Mutating a minibinder against the mercuric transport protein periplasmic component

The target was the mercuric transport protein periplasmic component, a small bacterial protein that binds mercury ions. Its site consisted mainly of one helix face, with a neighbouring strand and a short helical turn. All structures and binding effects described here were computed, not measured.

Target sequence: MKKLFASLALAAAVAPVWAATQTVTLAVPGMTCAACPITVKKALSKVEGVSKVDVGFEKREAVVTFDDTKASVQKLTKATADAGYPSSVKQ

Starting minibinder, 87 residues: SLSEKEKKKIAKKILKAGIKEVKKNAKNLKKIIAIATATITAIASLIDEDDQKDAKLAVKEVKKMKNPKKAEKTVVDVFRAIIDLLD

The binder met the site with its third and fourth helices. Each step was made on the current lead, initially the starting design, and compared with it.

Step 1 was Ala58Val in binder helix 3, where the alanine rested against target Ala34. Predicted affinity decreased sharply. The variant could not be placed reliably on the target, perhaps because a branched side chain did not fit where a methyl group had.

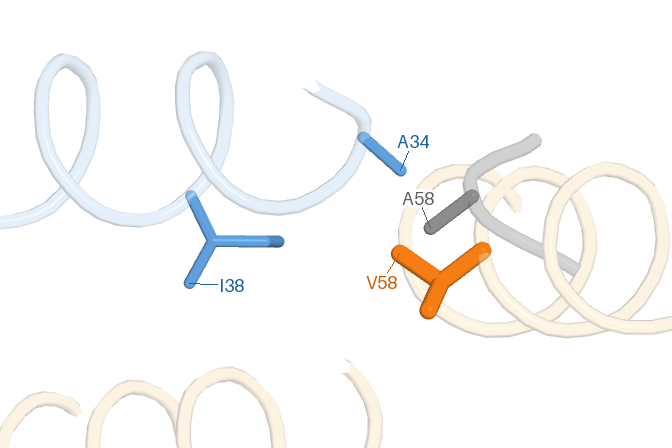
Ala58Val beside target Ala34 and Ile38, with the old side chain in gray, the new one in orange and target residues in blue. These views use one predicted model apiece and draw its polar contacts as dashes; some don't hold up in repeat predictions, and the text doesn't count them.

Step 2 combined Lys13Ile/Thr74Asp. Lys13, in binder helix 1, had no consistent contact with the target, and Thr74, in helix 4, only grazed target Ala34. Predicted affinity was essentially unchanged, and the pair was not kept. Neither new residue engaged the target steadily, which probably explained the tolerance.

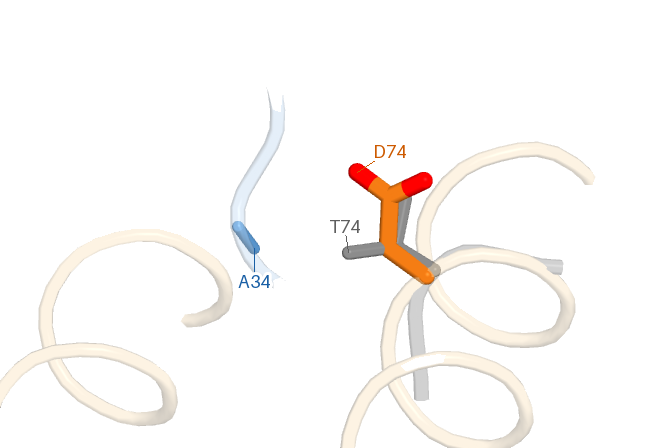
Thr74Asp beside target Ala34.

Step 3, Leu85Asp, replaced a helix 4 leucine that lay against target Ile38, Lys41 and Lys42. It was predicted to weaken binding greatly, and no dependable complex emerged. Although lysines end in a positive charge, their stems are hydrocarbon, and leucine likely covered those stems and the isoleucine in a way a short carboxylate could not.

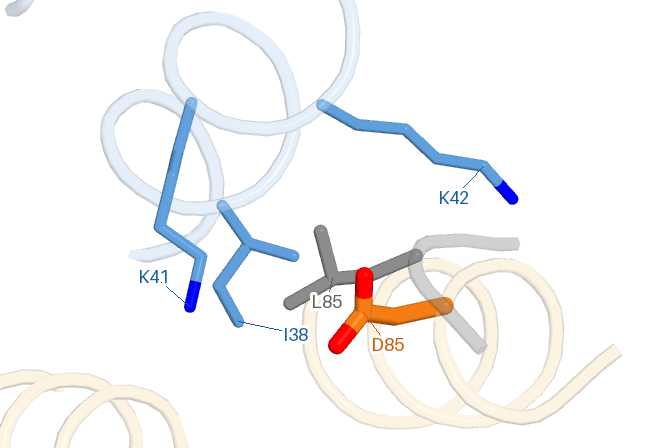
Leu85Asp with target Ile38, Lys41 and Lys42.

Step 4 made Glu61Gly in helix 3, where the glutamate leaned on target Phe57. A large decrease in predicted affinity followed, and the binder's position became uncertain. Glycine offers an aromatic ring no side chain to rest on and also destabilizes helices, so either effect could have contributed.

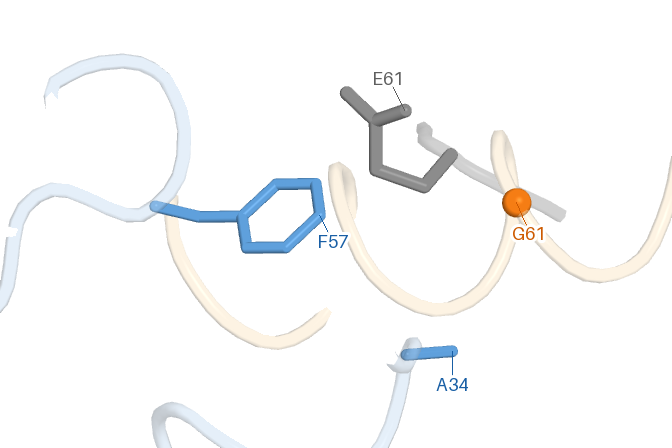
Glu61Gly with target Ala34 and Phe57.

In step 5, Val78Lys changed a helix 4 valine that sat against target Ala34 and Ala35. Predicted affinity decreased steeply, with no well-defined binding mode. The two alanines presumably gave a long, charged side chain neither room nor a polar partner.

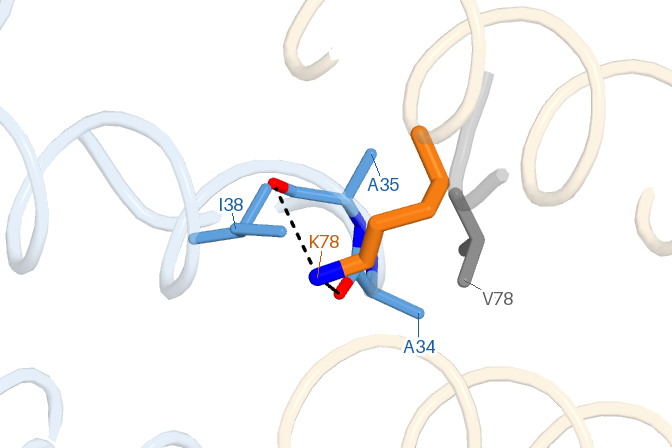
Val78Lys with target Ala34, Ala35 and Ile38.

Step 6 paired Glu61Thr/Asp77Val. The glutamate contacted target Phe57, while the aspartate, in helix 4, just brushed target Ala35. The pair was predicted to weaken binding severely and gave no trustworthy arrangement. Together with step 4, this suggested that binder position 61 needed a longer, helix-friendly side chain, though the valine may have shared the blame.

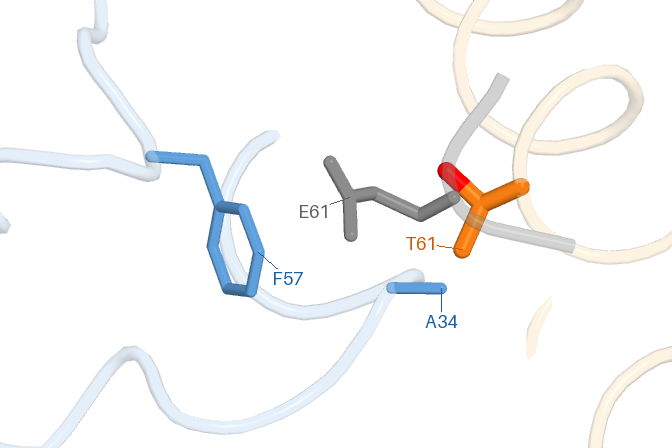
Glu61Thr with target Ala34 and Phe57.

Step 7 was Asp51Ala, at a helix 3 aspartate that formed a salt bridge with target Lys41. Predicted affinity decreased by a wide margin. The variant had no settled placement, consistent with that charge pair helping to anchor the helix.

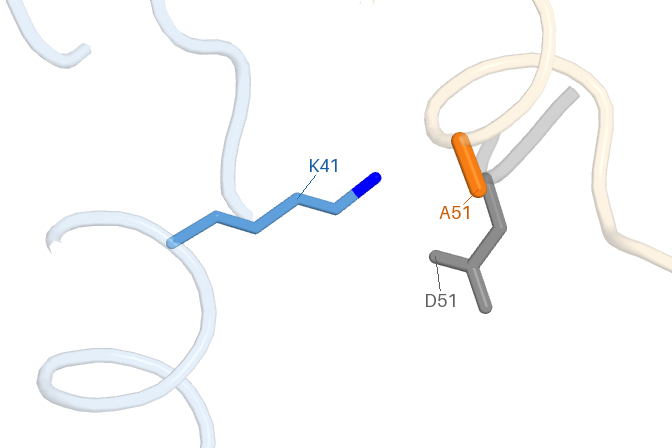
Asp51Ala beside target Lys41.

Step 8 introduced Thr74Ile/Ala81Met in helix 4. The threonine lightly touched target Ala34, and the alanine nestled against target Ile38. This combination was predicted to weaken binding greatly, leaving the docking unresolved. Methionine may have been too bulky for the alanine's space, but its effect was not separated from the other mutation's.

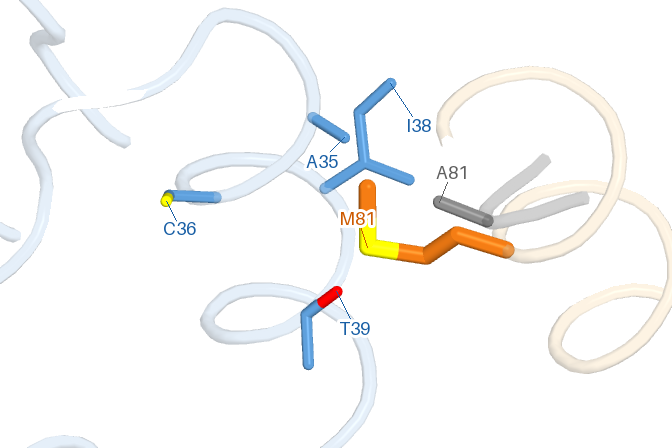
Ala81Met, overlaid on the earlier design's pose, with target Ala35, Cys36, Ile38 and Thr39.

Step 9, Ala81Leu/Ile82Trp, changed two helix 4 neighbours that both contacted target Ile38. Predicted affinity decreased heavily, and no reliable complex was found. Enlarging both side chains plausibly overcrowded the surface, although either alone might have been responsible.

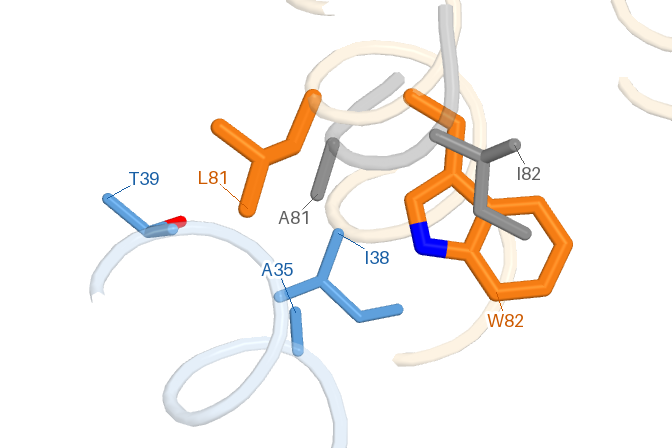
Ala81Leu/Ile82Trp, overlaid on the earlier design's pose, with target Ala35, Ile38 and Thr39.

Step 10 was Asp54Leu in binder helix 3, where the aspartate made a salt bridge with target Lys41. Predicted affinity increased greatly, and the variant became the current lead. The leucine now lay against that same lysine. With binder Asp51 available to pair with the charged tip, covering the nonpolar stem was probably worth more than a second acid. Leucine also favors helices more than aspartate does.

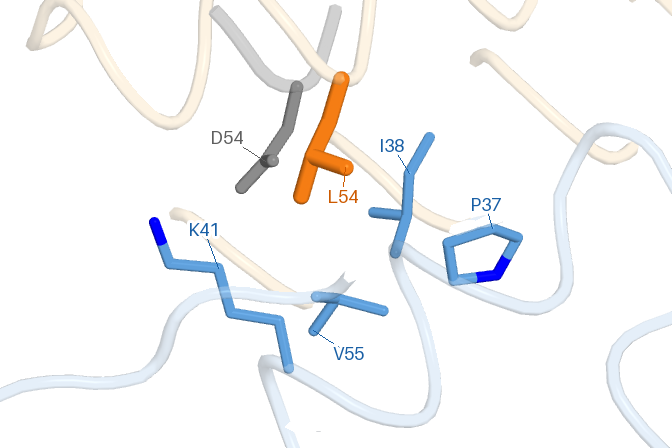
Asp54Leu with target Pro37, Ile38, Lys41 and Val55.

Step 11 tried Ile82Leu at a helix 4 position touching target Ile38. It was predicted to strengthen binding and was carried forward alongside Asp54Leu. The leucine touched the same target residue, so the contacts did not explain the gain. Moving the branch point away from the backbone may have improved the fit or steadied the helix.

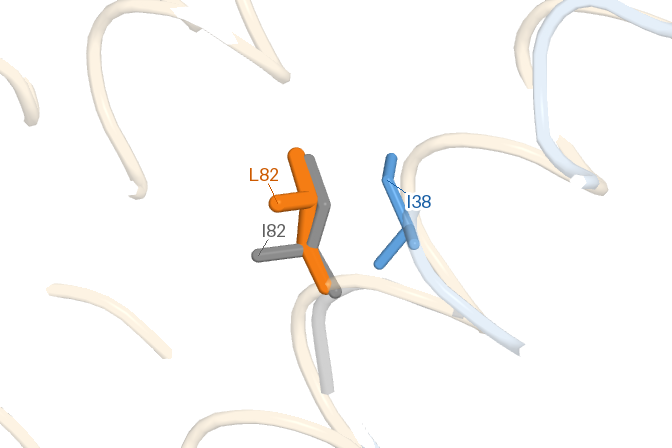
Ile82Leu beside target Ile38.

In step 12, Leu82Lys replaced that leucine next to target Ile38. The result was a large decrease in predicted affinity, without a convincing bound structure. Pressing a charge against a hydrophobic side chain likely carried a high cost in lost hydration.

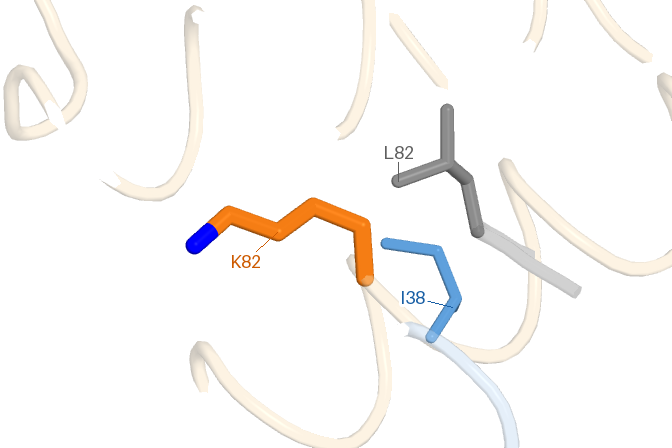
Leu82Lys beside target Ile38.

Step 13 made Asp50Ile/Leu54Val in helix 3. The aspartate formed a salt bridge with target Lys52, and in the current lead the leucine reached both target Ile38 and Lys41. Predicted affinity decreased sharply, and the binder could not be positioned with confidence. The shorter valine may have failed to span the patch, the missing charge pair may have mattered, or both.

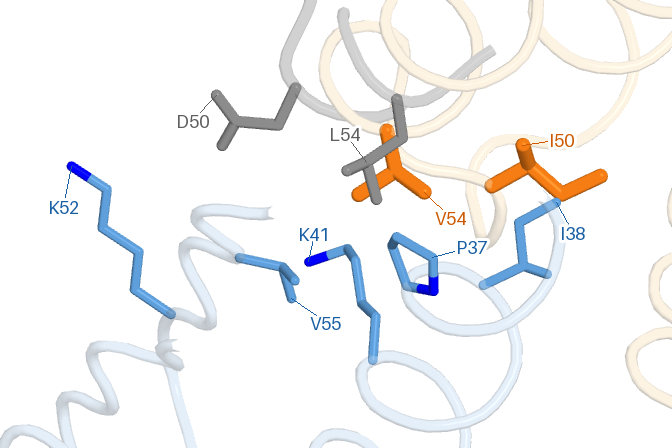
Asp50Ile/Leu54Val with target Pro37, Ile38, Lys41, Lys52 and Val55.

Step 14 combined Leu85Asp/Asp87Lys. The leucine covered target Ile38, Lys41 and Lys42, while the binder's terminal aspartate skimmed target Lys42. The pair was predicted to weaken binding greatly. Binder Asp85 formed a salt bridge with target Lys41 and still touched Lys42, but no longer Ile38, and binder Lys87 found no steady partner.

Elsewhere, binder Asp48 and Lys53 gained salt bridges to target Lys41 and Asp54, respectively, and binder Leu54 reached target Pro37. Binder Asp50 lost its bridge to target Lys52, and binder Asp84 its packing against target Lys42. Read with step 3, this suggested that new charge pairs could not replace the hydrophobic cover at position 85.

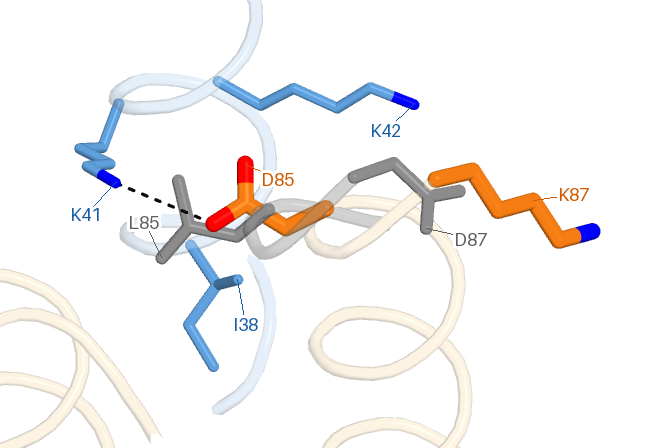
Leu85Asp/Asp87Lys with target Ile38, Lys41 and Lys42.

Step 15 was Leu57Thr/Val76Ile, in binder helices 3 and 4, where neither original residue contacted the target consistently. Predicted affinity increased, and both mutations joined the current lead. Binder Thr57 now rested against target Phe57, whereas binder Ile76 still made no steady contact. The new contact was a plausible cause, but the isoleucine could have helped within the binder's fold, and neither was tested alone.

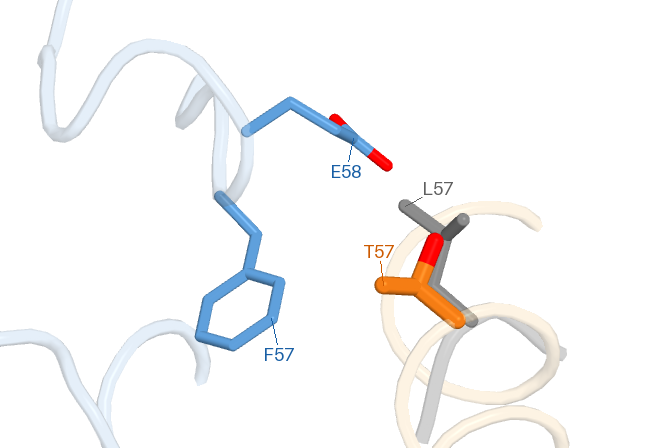
Binder Leu57Thr with target Phe57 and Glu58.

Step 16 paired Lys30Arg/Asp77Gln. The lysine, in helix 2, had no stable target contact, and the aspartate only grazed target Ala35. Predicted affinity stayed about level, so the current lead was retained. The arginine remained unengaged and the glutamine's contact stayed marginal, suggesting that both positions were peripheral.

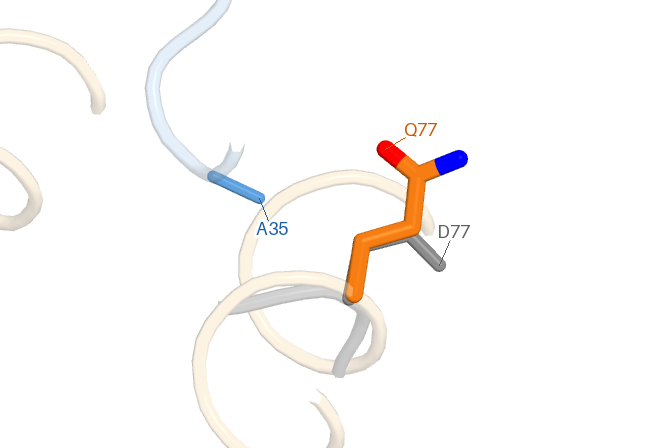
Asp77Gln beside target Ala35.

The best design overall came from step 15 and carried Asp54Leu/Leu57Thr/Val76Ile/Ile82Leu. Its predicted affinity was far higher than the starting design's, and its interface was modelled with confidence.

Final sequence: SLSEKEKKKIAKKILKAGIKEVKKNAKNLKKIIAIATATITAIASLIDEDDQKLAKTAVKEVKKMKNPKKAEKTVIDVFRALIDLLD

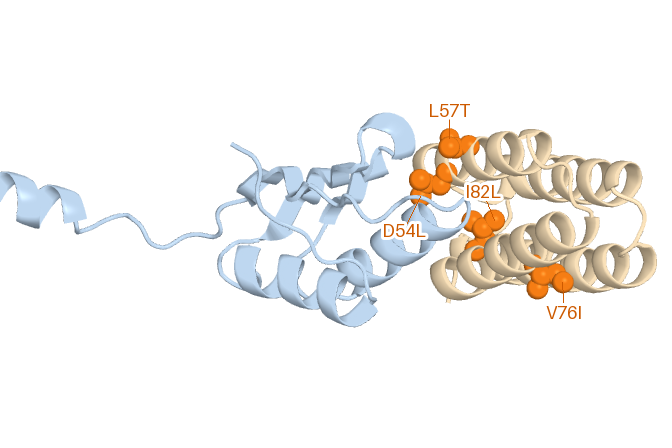
The whole final complex, with the target in pale blue, the binder in pale orange and side chains that differ from the start as orange spheres.

The predictions favored a binder that surrounded target Ile38 and the stems of target Lys41 and Lys42 with nonpolar side chains: leucines at binder positions 54, 82 and 85, and a small alanine at 81. Opposite target Ala34 and Ala35, they favored compact residues, binder Ala58 and Val78. Around this core, binder Asp51 supplied an acid for target Lys41, and binder Asp84 met target Lys42 through packing and a backbone hydrogen bond. The long side chain of binder Glu61 lay against target Phe57, joined by binder Thr57.

The changes to avoid, by the same predictions, were charge at binder positions 78, 82 or 85, extra bulk at 58, removal of the acid at 51 and shortening of the side chain at 61. Larger residues at 81 also looked unfavorable, though they were only tried alongside other mutations.